The site in question, on an SCP2 domain-containing protein from Betaproteobacteria, asks a binder to do two kinds of chemistry at once. Its helices and loops expose aromatic and aliphatic side chains among acidic and basic ones, so a partner has to cover the hydrophobic patches without stranding a charge or meeting it with the same sign. No binding was measured; every structure and outcome here was computed.

The target sequence: MNAFPELPWFRAYAAALEKDADFRANCRWFRGRVAFRVDGQACTVAFDDGMVTGVEEGMQGAEYVLSAPRSCWDRLLHADITLLRLYRAGELDIRGRNTEIMKNWKALFWIAEGMKLVAGSGRKD

The starting binder, a nanobody (VHH) of 114 residues: QVQLVESGGGLVQAEGSLRLSCLVSGDDYGMSLRGWYRQAPGKQREFVARIFTARNIKYADSVRGRFTISKDNSKKTLYLQMGSLQPEDTAVYYCRLIEFDDYWGQGTQVTVSS

This is the structural model for those sequences.
């Protein structure tokens, strides 16, 4: 079992995104480095044309930073709640250049929401 | 604003099949959790099935193997294929969509006769 938020978990996440047709349809133009901050830990996932091109520990030059406490991420992964709900409630923060966030907000939300694909992969039956 | 309209309910014999549809109208951002719930007379509304994508689906234990949830994004429609129906499946079935807000349809009656 790959433990969230460790690097192997994010490698499984990258693999799951590549297999999901809805993700690919909604994110196929996205390019950028997205960091996932979980309390004091971070992993960065790099995208080009909606494809994951790298997964690394730390902030690694991230252009977008999604930050929340572990408990918030656990709700996103396992509860019937959406990234949009958590963001609106101020429980999850999205940082980056405002113009780029506005241009890419749907892709960023899909990237975060796509974390559910690891939780729903069948290993946690 | 999002609106949900269920259809496909009705009266069916035990062991029969029925397909429910839920038409989603208005703006959604394509990131919703979509599901079916049901409420039998005198009981609390209970979870039936939920879909995020075809690779992330959950079912209540009571319907696993008999019901199939799916969606068609081009038709903006959520489906529930119900097979091997039993009298205990008799309930009003509600479509639910969660995105920014929590949206419910009006419900459609399913009655399974013995």
């Amino acid at each position: 079992m790959n433990a969230f938020p460790e690097l192997p978990w994010f490698r499984a996440y990258a693999a799951a995104l590549e297999k999901d047709a809805d993700f690919r349809a909604n994110c196929r133009w996205f390019r950028g480095r997205v960091a996932f901050r979980v309390d004091g830990q971070a992993c960065t996932v790099a995208f080009d044309d909606g494809m994951v091109t790298g997964v690394e520990e730390g902030m690694q030059g991230a252009e977008y930073v999604l930050s929340a406490p572990r408990s918030c991420w656990d709700r996103l992964l396992h509860a019937d709640i959406t990234l949009l709900r958590l963001y609106r409630a101020g429980e999850l923060d999205i940082r980056g250049r405002n113009t780029e966030i506005m241009k890419n907000w749907k892709a960023l939300f899909w990237i975060a929401e796509g974390m559910k694909l690891v939780a729903g992969s069948g290993r946690k039956d | 604003q999002v609106q949900l309209v269920e259809s496909g309910g009705g009266l069916v014999q035990a062991e029969g099949s029925l397909r429910l549809s839920c038409l989603v109208s208005g703006d959604d951002y394509g990131m919703s959790l979509r599901g079916w719930y049901r409420q039998a007379p005198g009981k609390q509304r209970e979870f039936v099935a939920r879909i995020f994508t075809a690779r992330n689906i959950k079912y209540a234990d009571s319907v696993r193997g008999r019901f199939t949830i799916s969606k068609d994004n081009s038709k903006k429609t959520l489906y529930l294929q119900m097979g091997s129906l039993q009298p205990e499946d008799t309930a009003v079935y509600y479509c639910r969509l969660i995105e920014f807000d929590d949206y419910w349809g009006q419900g459609t009656q399913v009655t399974v006769s013995s």

Numbering is sequential along each chain, with no antibody scheme applied. In the starting model, the binder's CDR1 lay against the target's W105, F109 and W110 and reached across to the stretch around D80. CDR2 covered target residues from K19 to D22 and from W110 to L117, while CDR3 ran along T82, L84, R85 and R88. A script chose the mutations, applying each set to the best design so far.

## Round 1: R55Y/I98L/D101K

Set against the starting design, the R55Y/I98L/D101K variant was predicted to bind far more weakly. R55 in CDR2 had touched the target's K19 and D20, while in CDR3, I98 had rested on D80 and D101 had formed a salt bridge with R88. The variant could not be placed reliably. A lysine facing R88 would turn attraction into repulsion, but the three mutations could not be judged separately.

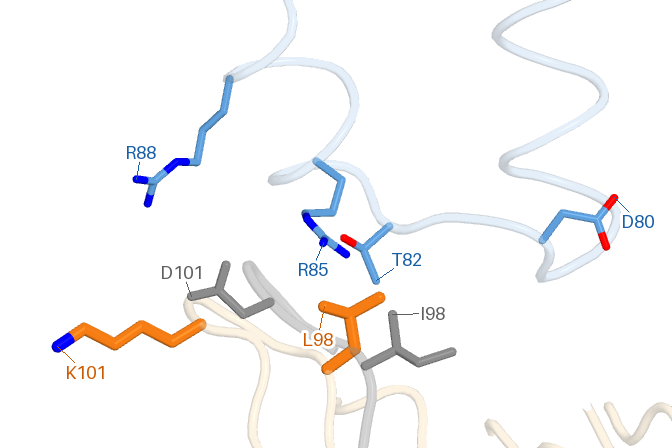
I98L and D101K near target D80, T82, R85 and R88, with old side chains in gray, new ones in orange and target residues in blue. These views use one predicted model apiece and draw its polar contacts as dashes; the text goes by what most predictions agree on, which may be fewer bonds.

## Round 2: D102Q

The D102Q variant's modelled binding fell far short of the starting design's. D102 in CDR3 had only grazed the target's R85, and with glutamine no dependable complex emerged. The negative charge may have helped near that arginine, but so faint a contact did not explain so large a loss.

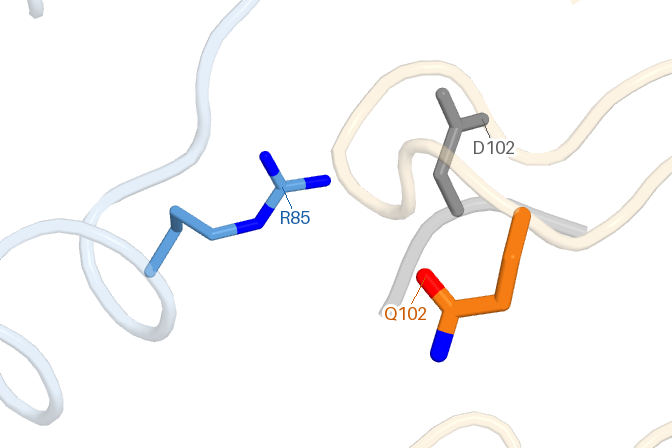
D102Q beside target R85, with the variant laid onto the earlier design's pose.

## Round 3: F100S

Engineered into the starting design, F100S loosened predicted binding. This CDR3 phenylalanine had lain against the target's L84 and R88, with backbone hydrogen bonds to R85 and R88. The serine variant's position was uncertain. A small hydroxyl side chain presumably could not replace a ring covering a leucine and the aliphatic stem of an arginine.

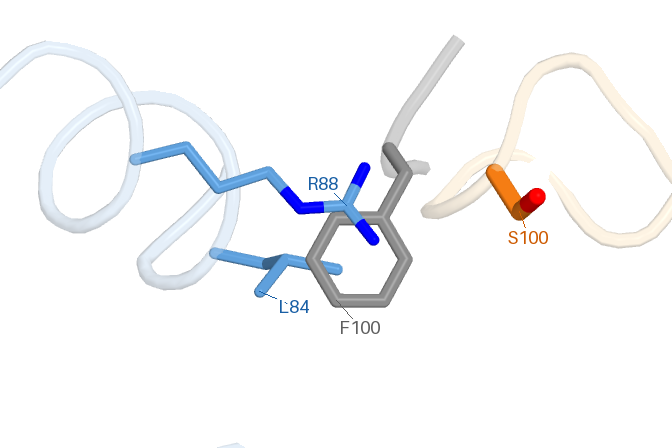
F100S with target L84 and R88.

## Round 4: R55W

Next came R55W, and computed binding was diminished by it. The CDR2 arginine had sat against the target's K19 and D20, uncomfortably near the lysine's positive charge. Tryptophan removed that like-charge pairing yet gave no trustworthy pose, which suggested that a bulky aromatic ring suited this polar spot poorly.

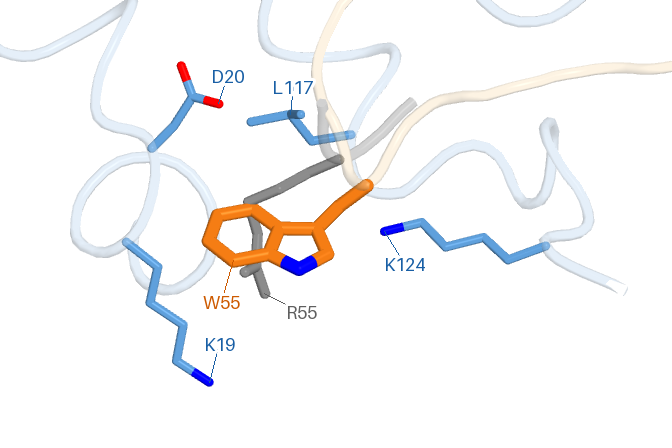
R55W among target K19, D20, L117 and K124.

## Round 5: T53R/N56Q/D101Y

The prediction for T53R/N56Q/D101Y was a loss of binding. In CDR2, T53 had hydrogen-bonded to the target's D20 while nestling against D22, W110 and L117, and N56 had bonded to the backbone of K116. In CDR3, D101 had paired with R88. No clear binding mode remained, and either the longer CDR2 side chains or the missing carboxylate could have been responsible.

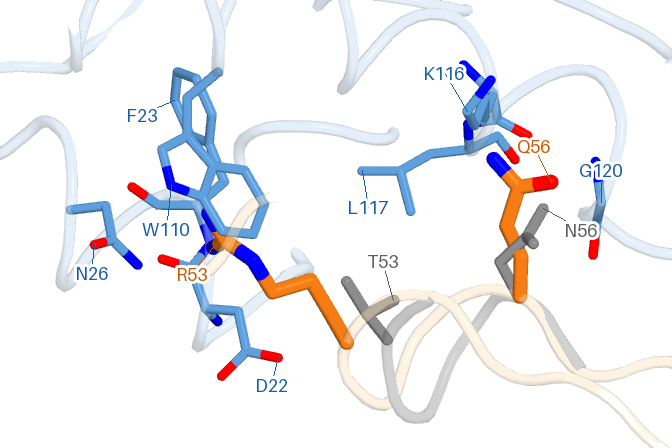
T53R and N56Q near target D22, W110, K116 and L117, with the variant superposed on the earlier design's pose.

## Round 6: Y29R/L33R/F100L

When introduced into this binder, Y29R/L33R/F100L severely impaired predicted binding. In CDR1, Y29 had leaned on the target's W105, and L33 on D80, I81, T82 and K116; F100 in CDR3 had covered L84 and R88. The model could not settle on a complex. Two packing residues had become charged and a third smaller, so no single cause could be assigned.

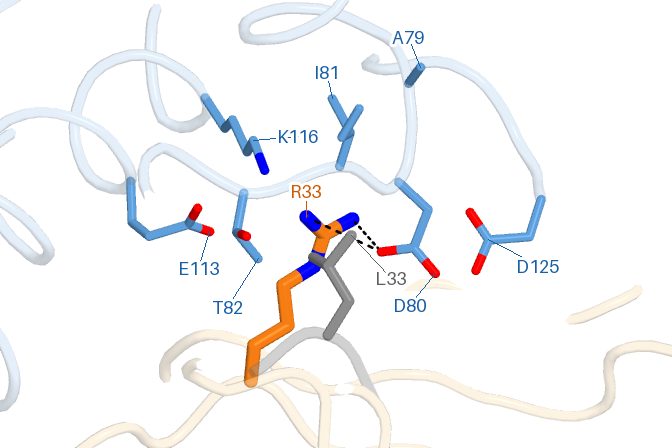
L33R with target D80, I81, T82, E113 and K116.

## Round 7: G30K/E99P/D102G

Compared with the starting design, G30K/E99P/D102G was expected to bind much more weakly. G30 in CDR1 and D102 in CDR3 had merely brushed the target's W110 and R85, respectively, whereas E99 in CDR3 had touched L84 and made a backbone hydrogen bond to T82. The variant's placement was unreliable. Proline lacks an amide hydrogen and constrains a loop, which may have mattered, but it was not tested alone.

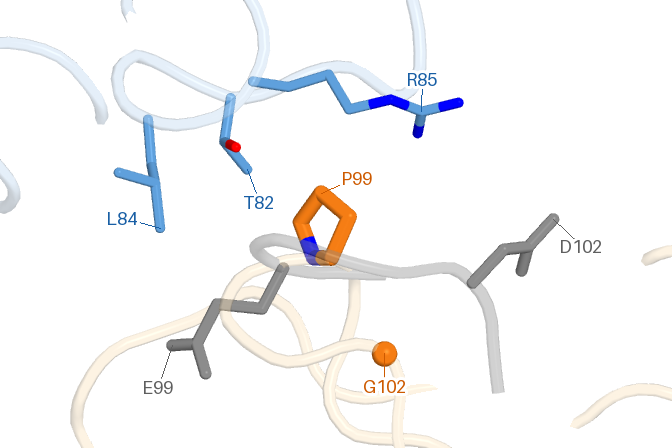
E99P and D102G near target T82, L84 and R85.

## Round 8: R55N

The R55N variant's predicted binding far outperformed that of the starting design. Where the CDR2 arginine had crowded the target's K19, asparagine made a hydrogen bond to D20. Since tryptophan had also removed the charge and done worse, the benefit probably depended on a compact, polar side chain able to engage the aspartate. This became the best design so far, and R55N was carried forward.

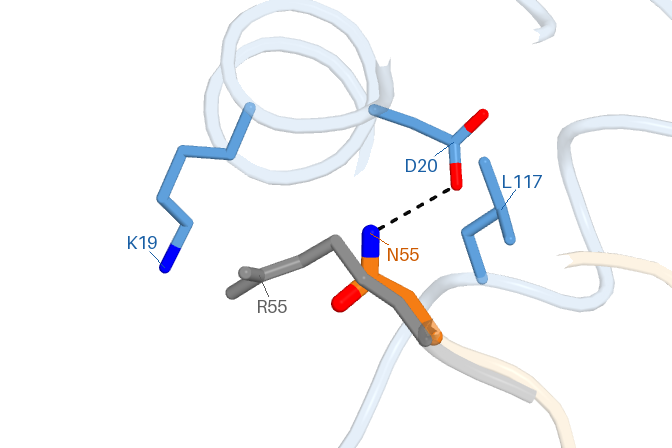
R55N with target K19, D20 and L117.

## Round 9: L33V

Built into the best design so far, L33V sharply loosened modelled binding. The CDR1 leucine had fitted against the target's D80, I81, T82 and K116, and with valine the binder found no convincing position. Valine is shorter and branches next to the backbone, so it probably could not fill the same space.

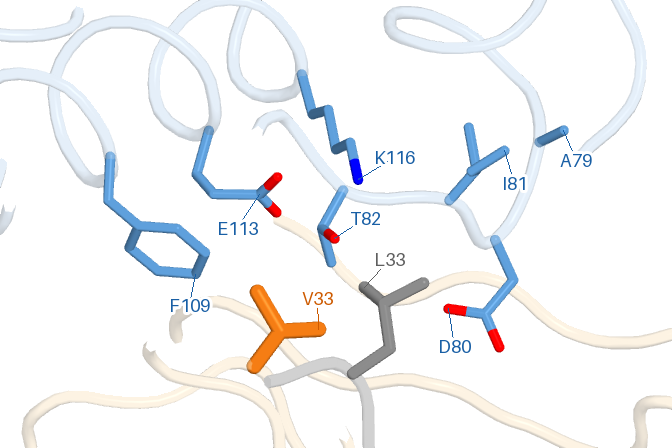
L33V among target D80, I81, T82, F109, E113 and K116.

## Round 10: L33F

Here L33F was examined, and predicted binding was greatly diminished by it. Phenylalanine at this CDR1 position kept leucine's contacts with the target's D80, I81, T82 and K116, but the binder's F52 came away from L117. The larger ring may have nudged CDR2 off its seat, although the contacts hardly accounted for the size of the drop.

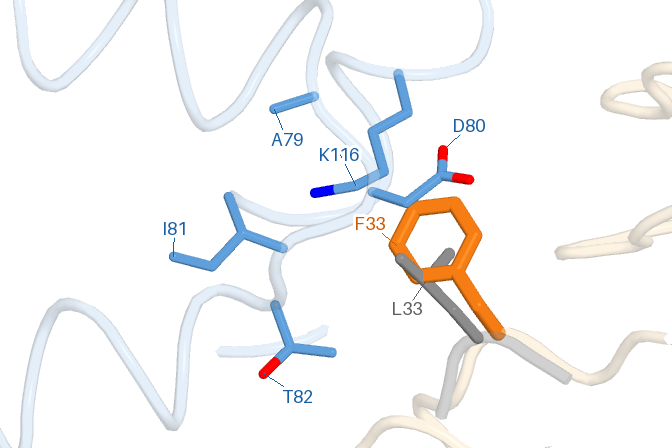
L33F with target A79, D80, I81, T82 and K116.

## Round 11: M31F/L33Y/N55R

The computed verdict on M31F/L33Y/N55R was a large loss. M31 in CDR1 had been lying on the target's L84, F109 and W110, with L33 in its usual place by D80 and N55 bonded to D20. No credible complex was obtained. The variant undid the gain at position 55 and again put a ring at 33, so it said little about M31F itself.

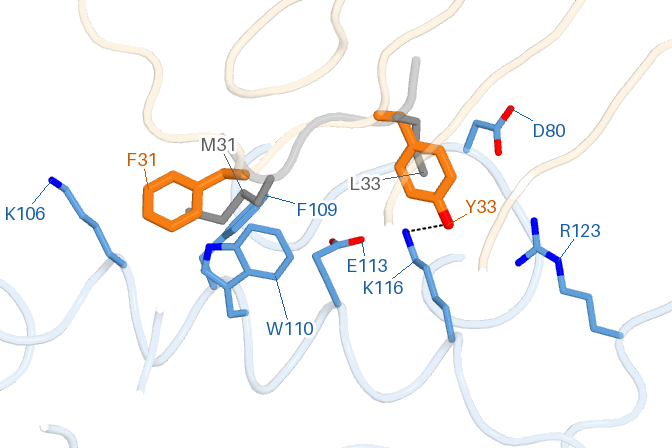
M31F and L33Y near target D80, F109, W110, E113 and K116.

## Round 12: L33M

When introduced into the best design so far, L33M impaired predicted binding. Methionine at this CDR1 position still reached the target's D80 but gave up I81, T82 and K116. The penalty was milder than for valine or phenylalanine, perhaps because methionine is close to leucine in volume while lacking its branched shape.

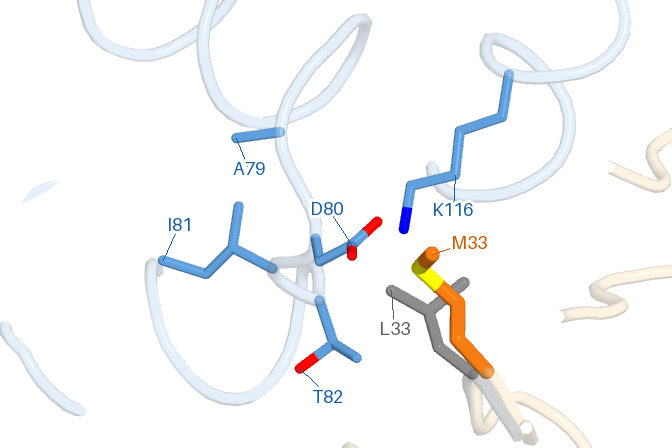
L33M with target A79, D80, I81, T82 and K116.

## Round 13: E99L

Against the best design so far, the E99L variant was predicted to bind more tightly. Like the glutamate, this CDR3 leucine kept the backbone hydrogen bond to the target's T82 and rested on L84, where a nonpolar side chain was plausibly the better neighbor. CDR1 also adjusted: Y29 picked up the target's K106 and G30 made a backbone hydrogen bond to W110, while M31 left W110. E99L was kept alongside R55N.

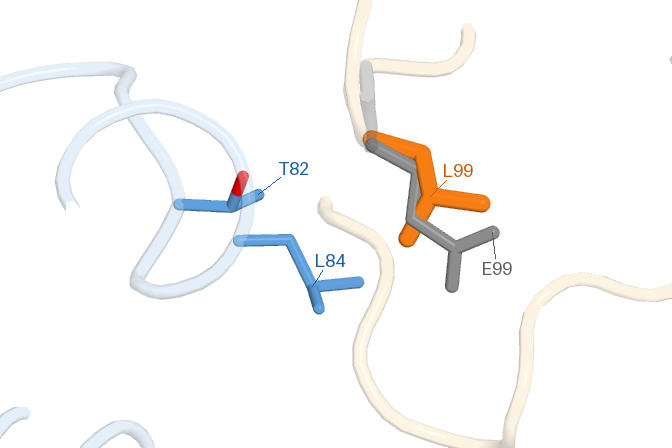
E99L with target T82 and L84.

## Round 14: Y29F/F52L/I98V

In modelled binding, the Y29F/F52L/I98V variant outperformed the best design so far. Y29 in CDR1 had touched the target's W105 and K106; F29 lay against L84, K106 and F109 and made a backbone hydrogen bond to W110, as G30 had before. L52 in CDR2 kept E113 and K116 but released W110 and L117. In CDR3, I98 had rested on D80, whereas V98 only skimmed D80, T82 and F109.

The binder's M31 moved from the target's L84 and F109 to D22 and F23, and S32 settled on F109. This looked like a repacking of CDR1 on the hydrophobic patch, but no one mutation could take the credit. All three were carried forward.

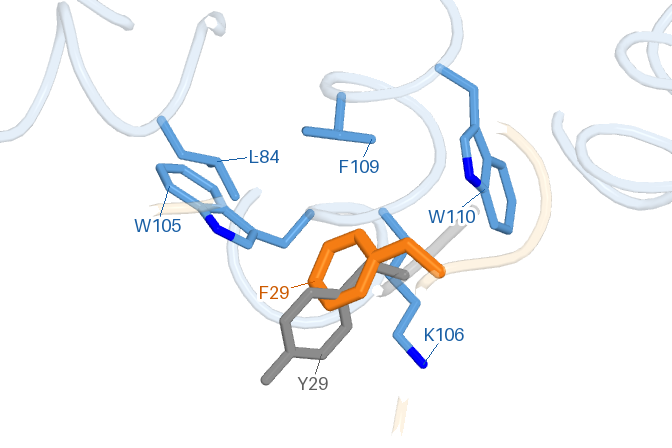
Y29F among target L84, W105, K106, F109 and W110.

## Round 15: L33N

Engineered into the best design so far, L33N greatly loosened predicted binding. The CDR1 leucine, by now resting only on the target's D80, gave way to an asparagine that hydrogen-bonded to it. The binder's L52 and T53 gained contact with W110, but M31 lost D22, F23 and E113. The new bond apparently did not repay the disturbed packing.

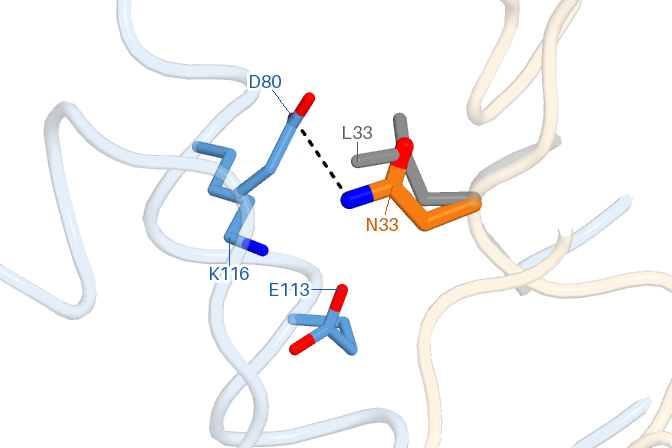
L33N with target D80, E113 and K116.

## Round 16: R50Y

With R50Y, computed binding was heavily diminished. R50 in CDR2 had formed a salt bridge with the target's D80, and the tyrosine variant could not be positioned with any certainty. A neutral ring cannot balance that carboxylate, which was the likeliest reason for the loss.

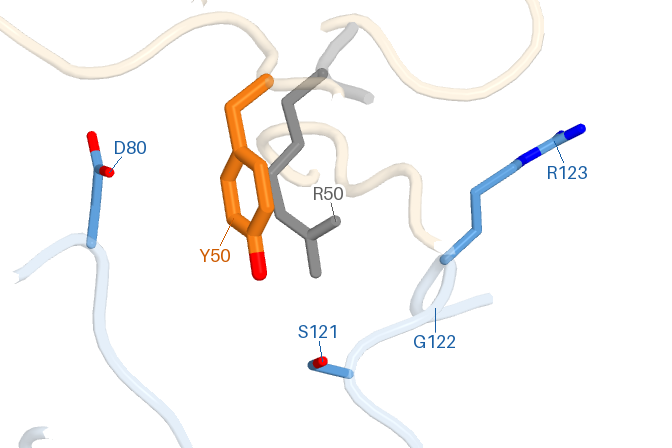
R50Y near target D80, S121, G122 and R123.

## The resulting design

The best design overall came from round 14 and carried Y29F/F52L/R55N/I98V/E99L. It was predicted to bind far better than the start, with a confidently modelled interface.

Its sequence: QVQLVESGGGLVQAEGSLRLSCLVSGDDFGMSLRGWYRQAPGKQREFVARILTANNIKYADSVRGRFTISKDNSKKTLYLQMGSLQPEDTAVYYCRLVLFDDYWGQGTQVTVSS

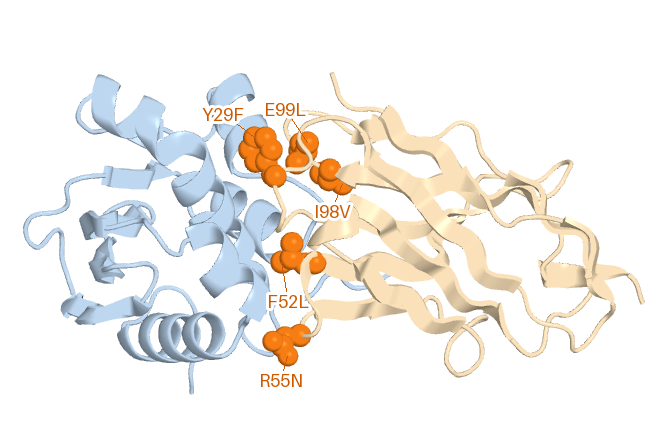
The whole final complex, with the target in pale blue, the binder in pale orange and the side chains that differ from the start as orange spheres.

## What this target wants

The predictions favored hydrophobic cover for the target's L84 and F109. In the final model, the binder's F29 lay on both, F100 spanned L84 and R88, and position 99 did better as leucine than as glutamate while keeping its backbone bond to T82. At position 33, beside the target's D80, they favored leucine specifically: shorter, aromatic, unbranched and polar replacements all fared worse.

Around that packing, they favored matched polar groups: arginine at binder position 50 for the target's D80, and a compact neutral amide at 55 for D20. The binder's D102, near R85, was best left alone for reasons the contacts did not reveal. The final model also paired binder D101 with target R88, D27 with K106, K71 with D22 and R96 with D80, and bonded T53 to D20 and N56 to the K116 backbone, though none of these was tested singly.

The changes to avoid, as far as the predictions went, were a positive charge or a bulky ring next to the target's K19, a small polar residue in place of F100, and removal of the charges at 50 or 102. A new hydrogen bond appeared to help where it replaced a repulsion, but not where it came at the expense of packing.